Reading the Interface of a Minibinder and a DUF402 Protein

The starting design is a 65-residue minibinder that rests its second helix against the target, a bacterial DUF402 domain-containing protein. Every structure and outcome described here comes from computation, and none from measurement.

Target sequence: MRTVKVVSKKYDGSLRDEYETRLVAETNETIVLLSEPGVPYFDHRKGRWFEALDGLLEIYLKRRWYNVWHIGEQNSNVNLVYINIALPATLHGDVVQWTDLDLDYRVHLDGSVEKLDQPQFEQNALHMSYPPDLIEQVEAACREVEAGLAAGTFPFDHAQQVARYHRIKQQFPV

Starting design: MKKIKKGNYDTIEELKEDIAEQLGDEDYWFLALFYQYYKEKYGEPDPNELLDLFMKIFSDEYEYV

Modelled complex:
Amino acid sequence: MRTVKVVSKKYDGSLRDEYETRLVAETNETIVLLSEPGVPYFDHRKGRWFEALDGLLEIYLKRRWYNVWHIGEQNSNVNLVYINIALPATLHGDVVQWTDLDLDYRVHLDGSVEKLDQPQFEQNALHMSYPPDLIEQVEAACREVEAGLAAGTFPFDHAQQVARYHRIKQQFPV
Amino acid sequence: MKKIKKGNYDTIEELKEDIAEQLGDEDYWFLALFYQYYKEKYGEPDPNELLDLFMKIFSDEYEYV
Repeated sequence: MRTVKVVSKKYDGSLRDEYETRLVAETNETIVLLSEPGVPYFDHRKGRWFEALDGLLEIYLKRRWYNVWHIGEQNSNVNLVYINIALPATLHGDVVQWTDLDLDYRVHLDGSVEKLDQPQFEQNALHMSYPPDLIEQVEAACREVEAGLAAGTFPFDHAQQVARYHRIKQQFPV
Repeated sequence: MKKIKKGNYDTIEELKEDIAEQLGDEDYWFLALFYQYYKEKYGEPDPNELLDLFMKIFSDEYEYV
């Protein structure tokens, strides 16, 4: 699998996280990455390295205002699914780039859904001068995420995504 | 049960594009990941043989038309 760099930013252009991972697939609409447990990532806001504890199947969308991380190898007390509200992702050369827009969704181990960081979004909308049409797109993305989670449709179909990942790994043991 | 019309493929890219067109991105990445693991273990497959193997292994989800 080809190695790519992932770079996430805030709306003001400041860097968030940076790491290297493996490109599974790219279409006109999606970028799918596989991060195995132990991937180091650099947190630019804290100026230090961290280690990702869980294995992730990361689905980035080129035309939607969110990305979806499926926890495929669970090594920590974390969610089943993590969803970032974000500007549409790009892949240019070997760099996947996306811009975080504060709001997150977590699908907990019991299947419950939690929306996070509404106060942070409101603060950043003021401090970074989010235009009204950006805020409208964020609100639309939230409704799309909530509807997709309720319907269990791609890219929110966690059970299918994880089952497929594990079935493939079982065919090709290390 | 998802239905696949089997083509005749010269390259893995042709196979991937056809599956994306027939079924969509969720099945494309599944085939793409299967291909990557196959290639790592056995080397570059013939695309037509790879599809037949994929269909055999995942016959609970897919069938040929």

At the beginning of that helix, the binder's Asp25 hydrogen-bonds to target Thr27 and Thr30, while the binder's Trp29 lies against target Val32, Leu57, Gln161 and Arg164. Farther along, aromatic and other nonpolar side chains cover target Val24, Ile168 and Phe172. The binder's Asp27, Glu40, Asp60 and Glu61 form salt bridges with target arginines.

Each variant is made from the running best, initially this design, and compared with it. Residues belong to the binder unless marked as the target's.

1. What follows from glutamate in place of Asp18, a first-helix residue with no lasting contact to the target? Result: Predicted binding is greatly reduced, and the model finds no reliable placement for the binder. The mutation keeps the charge and adds only a methylene group, so the contacts do not explain the loss.

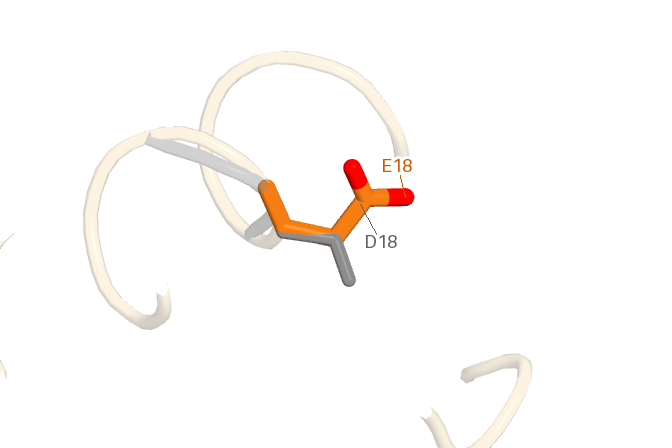
Glutamate in place of Asp18, overlaid on the earlier pose, with the old side chain gray and the new one orange; target residues, blue in close-ups, are too distant to appear. In every panel, a dashed line is a polar contact in that particular model; some don't hold up in repeat predictions, and the text doesn't count them.

2. Glu26 touches target Phe154 and makes a backbone hydrogen bond to target Arg164. Trp29 adds a hydrogen bond with target Gln161 to its packing, and Phe34 and Tyr37 cover target Ile168 and Phe172. How does the design fare with glutamine in place of Glu26, arginine in place of Trp29, leucine in place of Phe34 and glutamine in place of Tyr37? Result: There is a large predicted loss, with no dependable pose. Charged and polar groups probably suit these nonpolar surfaces poorly, though no one mutation can be blamed.

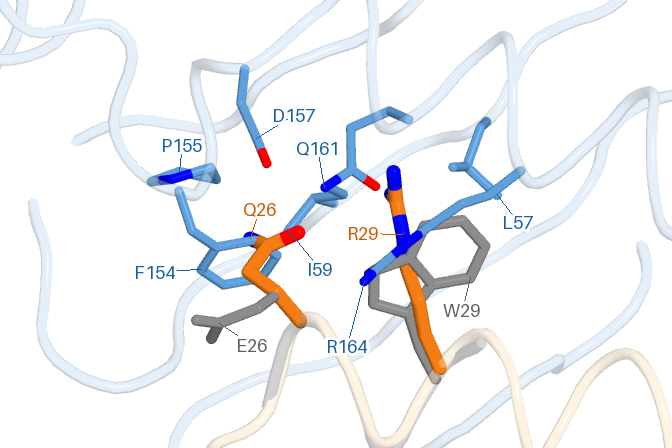
Arginine in place of Trp29 and glutamine in place of Glu26, overlaid on the earlier pose near target Leu57, Phe154, Gln161 and Arg164.

3. Phe30, Leu33 and Phe34 gather around target Ile168, also reaching target Arg164, Val24 and Phe172, respectively. Phe58 leans on target Arg167. What happens with tyrosine in place of Phe30, phenylalanine in place of Leu33, leucine in place of Phe34 and tyrosine in place of Phe58? Result: The variant is far less likely to bind, by the model, and its position is uncertain. All four side chains remain largely hydrophobic, which suggests that shape matters too.

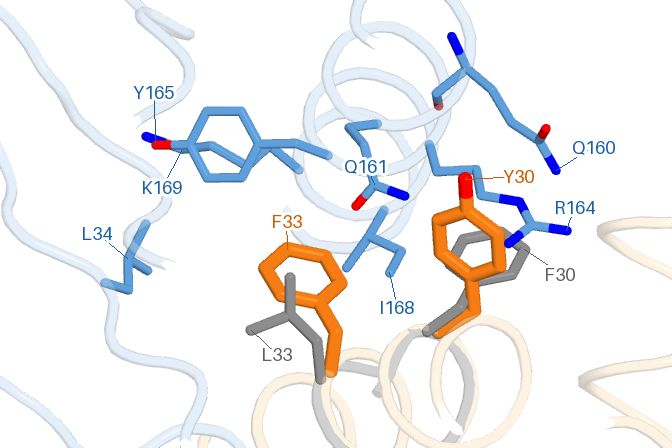
Phenylalanine in place of Leu33 and tyrosine in place of Phe30, overlaid on the earlier pose near target Leu34, Arg164, Tyr165 and Ile168.

4. What about aspartate in place of Glu26, the residue beside target Phe154 and Arg164? Result: Predicted affinity is lower, and no clear binding arrangement emerges. Since the charge is preserved, a plausible reason is that the shorter side chain offers less surface to the ring of target Phe154.

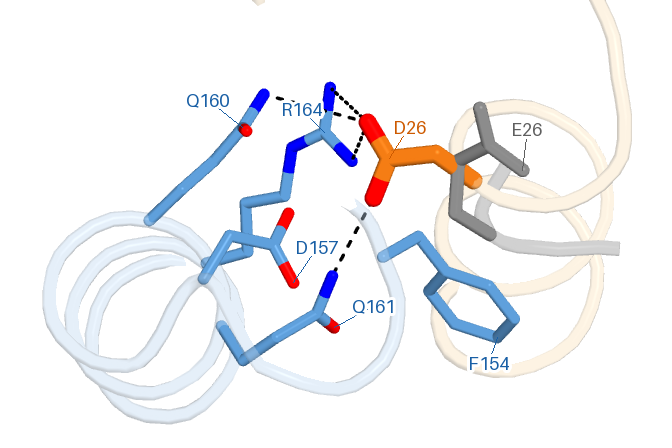
Aspartate in place of Glu26, with target Phe154, Asp157, Gln161 and Arg164.

5. Asp25 bonds to target Thr27 and Thr30, Tyr37 and Tyr42 meet target Phe172, and Tyr62 hydrogen-bonds to target Arg164. What comes of lysine in place of Asp25, valine in place of Tyr37, isoleucine in place of Tyr42 and alanine in place of Tyr62? Result: The combination is predicted to be very damaging, leaving the binder without a settled position. Lysine cannot accept hydrogen bonds from the threonines, and the smaller side chains may fall short of their partners. Either could contribute.

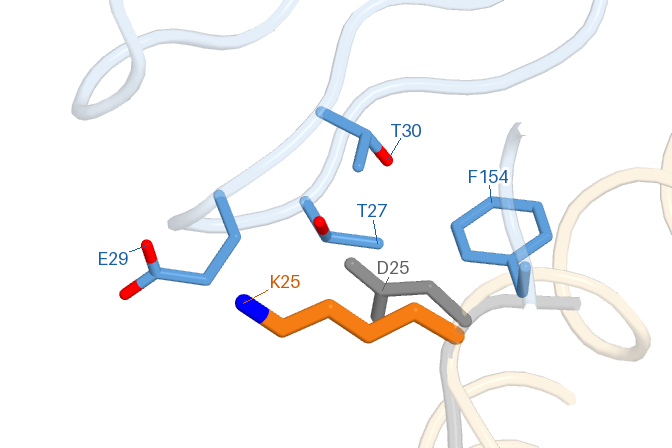
Lysine in place of Asp25, overlaid on the earlier pose near target Thr27, Glu29, Thr30 and Phe154.

6. Phe30 lies against target Arg164 and Ile168, one charged and one nonpolar. How does aspartate in place of Phe30 fare? Result: Predicted binding is sharply reduced, and the complex cannot be modelled with confidence. Although aspartate could in principle pair with the arginine, the site appears to need a broad nonpolar face, and burying a carboxylate beside isoleucine would be costly.

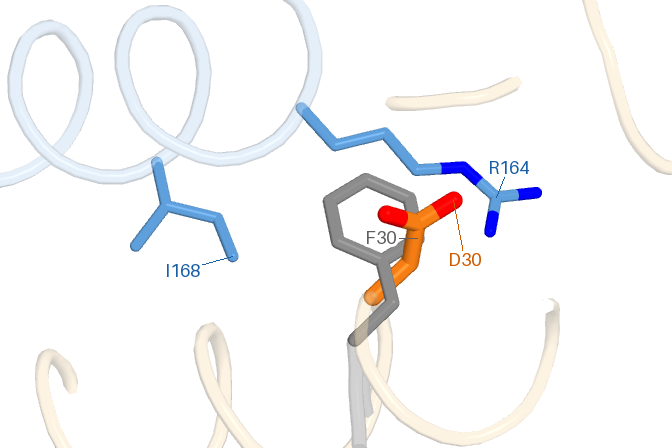
Aspartate in place of Phe30, overlaid on the earlier pose near target Arg164 and Ile168.

7. Ile57 touches target Gln171, whereas Lys6, Ile19 and Lys39 have no consistent partner on the target. What is the effect of arginine in place of Lys6, phenylalanine in place of Ile19, serine in place of Lys39 and asparagine in place of Ile57? Result: Predicted affinity is much lower, with no trustworthy pose. Lost nonpolar packing at position 57 or a disturbance of the binder's own fold could be responsible.

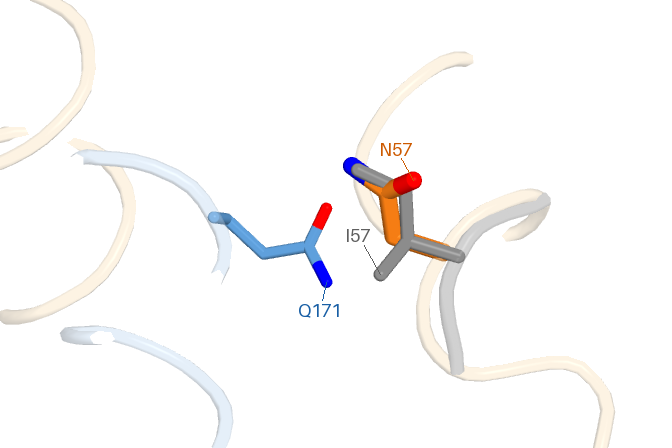
Asparagine in place of Ile57, overlaid on the earlier pose near target Gln171.

8. Tyr37 sits on the second helix against target Ile168 and Phe172. What does methionine in place of Tyr37 do? Result: Predicted binding is greatly improved, and this variant becomes the running best. Met37 touches the same two residues, so the gain probably lies in the quality of the fit. A flexible, nonpolar chain may settle against them more easily than a rigid ring bearing a hydroxyl.

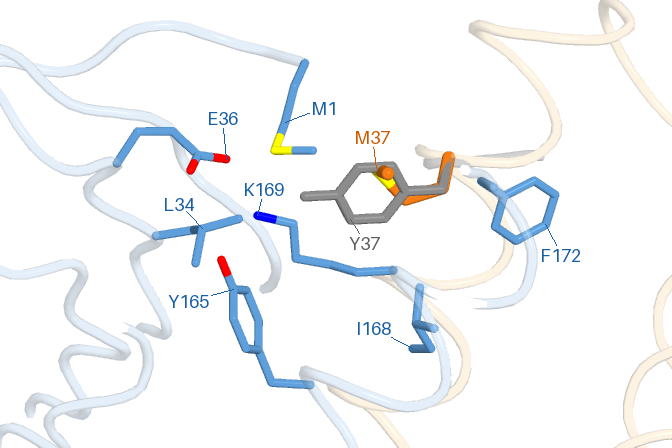
Methionine in place of Tyr37, with target Leu34, Tyr165, Ile168 and Phe172.

9. In the design carrying Met37, the third helix's Ile57 touches target Gln171 and makes a backbone hydrogen bond to target Arg167. What follows from glutamate in place of Ile57? Result: The predicted loss is large. Glu57 keeps both interactions, although Trp29 loses its packing against target Arg164. The local contacts explain little, but this variant and variant 7 are both consistent with a preference for a nonpolar residue here.

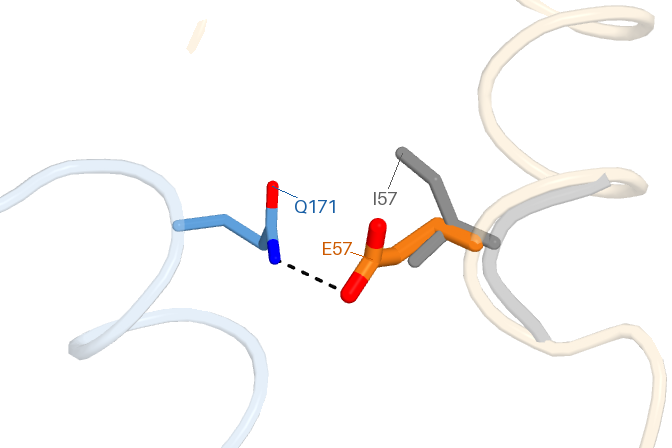
Glutamate in place of Ile57, with target Gln171.

10. Asp25 bonds to the target's threonine pair, Met37 covers target Ile168 and Phe172, and Phe58 and Tyr62 meet target Arg167 and Arg164, respectively. What happens with glutamate in place of Asp25, arginine in place of Met37, methionine in place of Phe58 and proline in place of Tyr62? Result: By the model, binding is far less likely, and the pose is unresolved. Arginine brings charge to a hydrophobic patch and proline may distort the binder's second strand, but these effects cannot be separated.

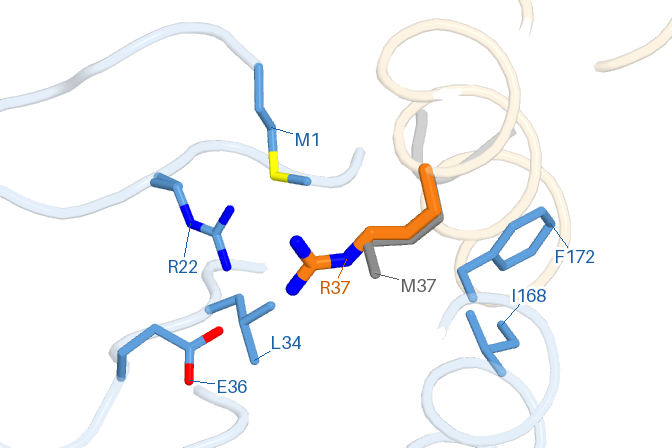
Arginine in place of Met37, overlaid on the earlier pose near target Arg22, Leu34, Ile168 and Phe172.

11. Glu26 touches target Phe154 and lies near the similarly charged target Asp157, while Tyr28 rests on target Ala25 and Thr27. Lys41 hydrogen-bonds to the backbone of target Pro173, and Phe58 meets target Arg167. What comes of lysine in place of both Glu26 and Tyr28, with tyrosine in place of both Lys41 and Phe58? Result: Predicted affinity is far lower, and no convincing complex forms in the model. Any relief of charge repulsion seems to be outweighed, perhaps by lost packing or the missing lysine hydrogen bond.

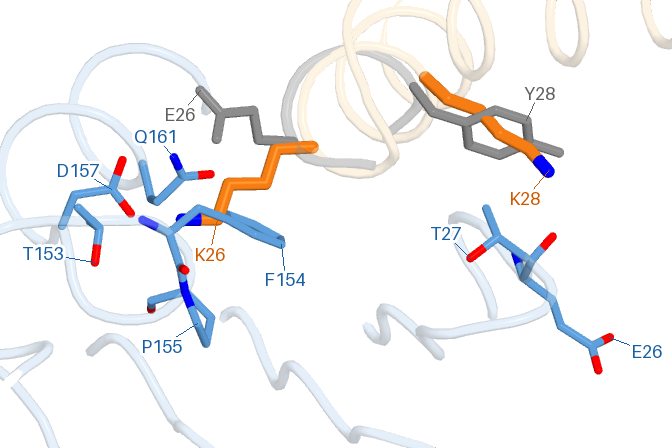
Lysine in place of both Glu26 and Tyr28, overlaid on the earlier pose near target Thr27, Phe154 and Asp157.

12. Asp27 and Asp60 form salt bridges with target Arg164 and Arg167, respectively. Gln36 touches target Met1, and Asp25 engages the target's threonines. How does the design respond to glutamate in place of Asp25, glycine in place of Asp27, phenylalanine in place of Gln36 and glutamate in place of Asp60? Result: These mutations are predicted to be highly damaging together, and the binder's placement is uncertain. Among the possible causes, glycine gives up a salt bridge and may loosen the helix.

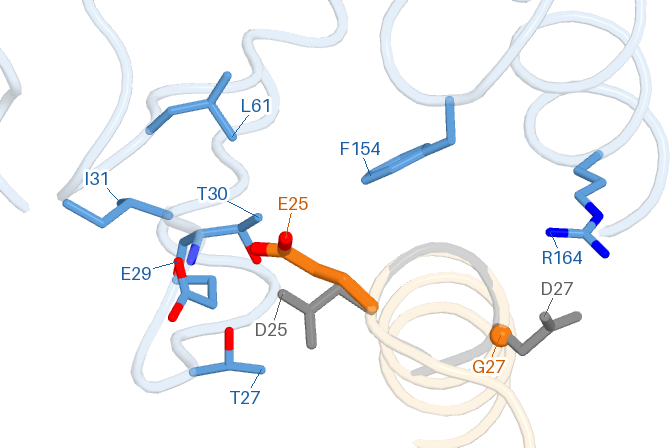
Glutamate in place of Asp25 and glycine in place of Asp27, overlaid on the earlier pose near target Thr27, Thr30, Phe154 and Arg164.

13. What does glutamate in place of Asp25 do alone, at the hydrogen bonds to target Thr27 and Thr30? Result: Predicted binding is reduced. Glu25 keeps those bonds and also touches target Glu29 and Phe154, so added contact need not help. The longer side chain may bring its negative charge too near target Glu29.

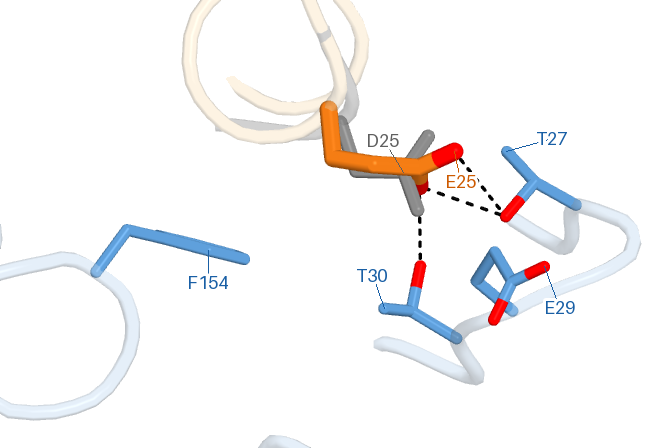
Glutamate in place of Asp25, with target Thr27, Glu29, Thr30 and Phe154.

14. Lys5, in a loop, has no regular target contact. Tyr28 lies on target Ala25 and Thr27, Gln36 touches target Met1, and Tyr62 hydrogen-bonds to target Arg164. What is the effect of arginine in place of Lys5, phenylalanine in place of Tyr28, leucine in place of Gln36 and phenylalanine in place of Tyr62? Result: Predicted affinity is higher, and all four mutations join Met37 in the running best. Phe28 keeps the same partners, Leu36 reaches target Val24 as well as Met1, Phe62 only grazes target Arg164, and Arg5 stays out of the interface. Elsewhere, Lys2 no longer sits near the like charge of target Arg164, Trp29 loses a contact with target Phe154, and Glu40 loses a hydrogen bond to the backbone of target Met1. Wider nonpolar coverage and less repulsion may explain the gain, but no mutation can be credited individually.

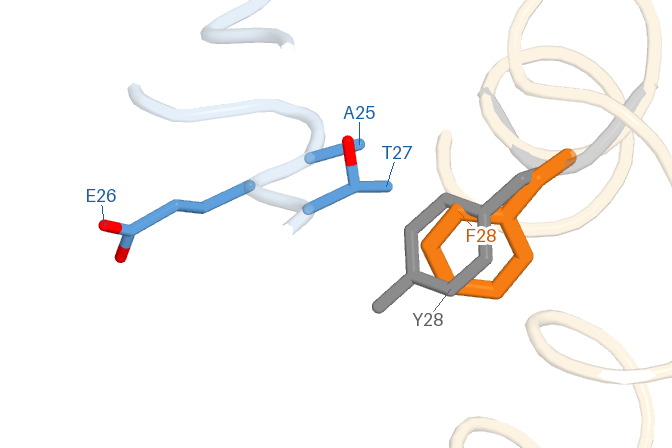
Phenylalanine in place of Tyr28, with the target's Ala25, Glu26 and Thr27.

15. Trp29 still lies against target Val32, Leu57, Gln161 and Arg164, and Lys41 meets target Phe172 and Pro173. Phe58 rests on target Arg167, while Phe62 brushes target Arg164. What happens with glutamine in place of Trp29, phenylalanine in place of Lys41, glutamine in place of Phe58 and aspartate in place of Phe62? Result: A large predicted loss follows, with no reliable pose. As in variant 2, removing the broad indole ring is a reasonable suspect, although Trp29 is not changed alone in either.

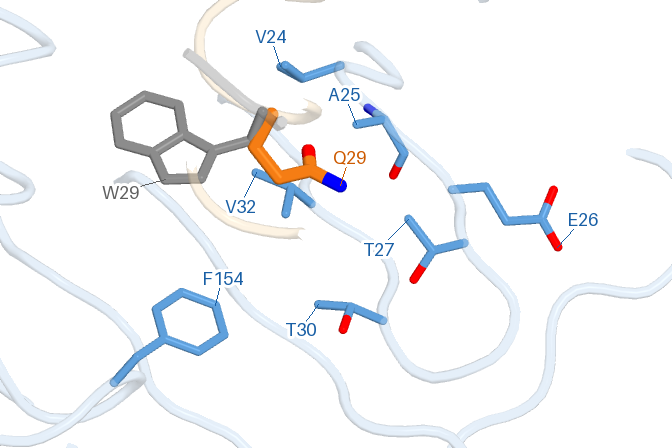
Glutamine in place of Trp29, overlaid on the earlier pose near target Val24, Thr30, Val32 and Phe154.

16. What about arginine in place of Lys3, a first-strand residue with no persistent target contact? Result: Predicted binding is essentially unchanged, and the running best keeps its lysine. Arg3 also finds no steady partner and carries the same charge, which is probably why it is tolerated in the model.

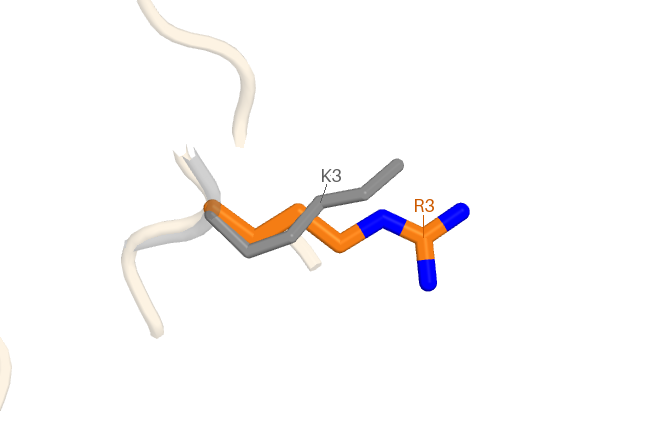
Arginine in place of Lys3, with no target residue near enough to be drawn.

The best design overall is variant 14, whose predicted binding is greatly improved over the start and whose interface is modelled with confidence. It carries arginine in place of Lys5, phenylalanine in place of Tyr28, leucine in place of Gln36, methionine in place of Tyr37 and phenylalanine in place of Tyr62.

Final design: MKKIRKGNYDTIEELKEDIAEQLGDEDFWFLALFYLMYKEKYGEPDPNELLDLFMKIFSDEFEYV

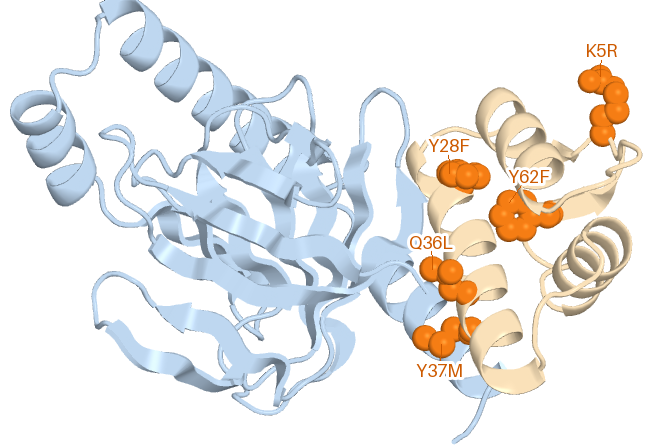
The whole final complex, with the target pale blue, the binder pale orange and the side chains that differ from the start as orange spheres.

Against this target, the predictions favor a helix with a well-fitted nonpolar face. The clearest evidence is for methionine over tyrosine at position 37, against target Ile168 and Phe172, and phenylalanine over aspartate at position 30, against target Arg164 and Ile168. Trp29 spans target Val32, Leu57, Gln161 and Arg164. Ala32, Leu33 and Leu36 cover target Val24, Phe28 covers target Ala25 and Thr27, and Phe34, Tyr38, Lys41 and Tyr42 surround target Phe172. Support for these other positions comes only from modelled contacts and combined mutations.

Around that face, the predictions favor acids of a particular length: aspartate at 25 for the target's threonines, and glutamate at 26 beside target Phe154. They also favor isoleucine at 57, and the best design retains salt bridges from Asp27, Glu40, Asp60 and Glu61 to the target's Arg22, Arg164 and Arg167. They argue against putting charge at nonpolar packing positions, replacing several interface rings with differently shaped side chains at once, and assuming that a swap between aspartate and glutamate is harmless, even away from the interface.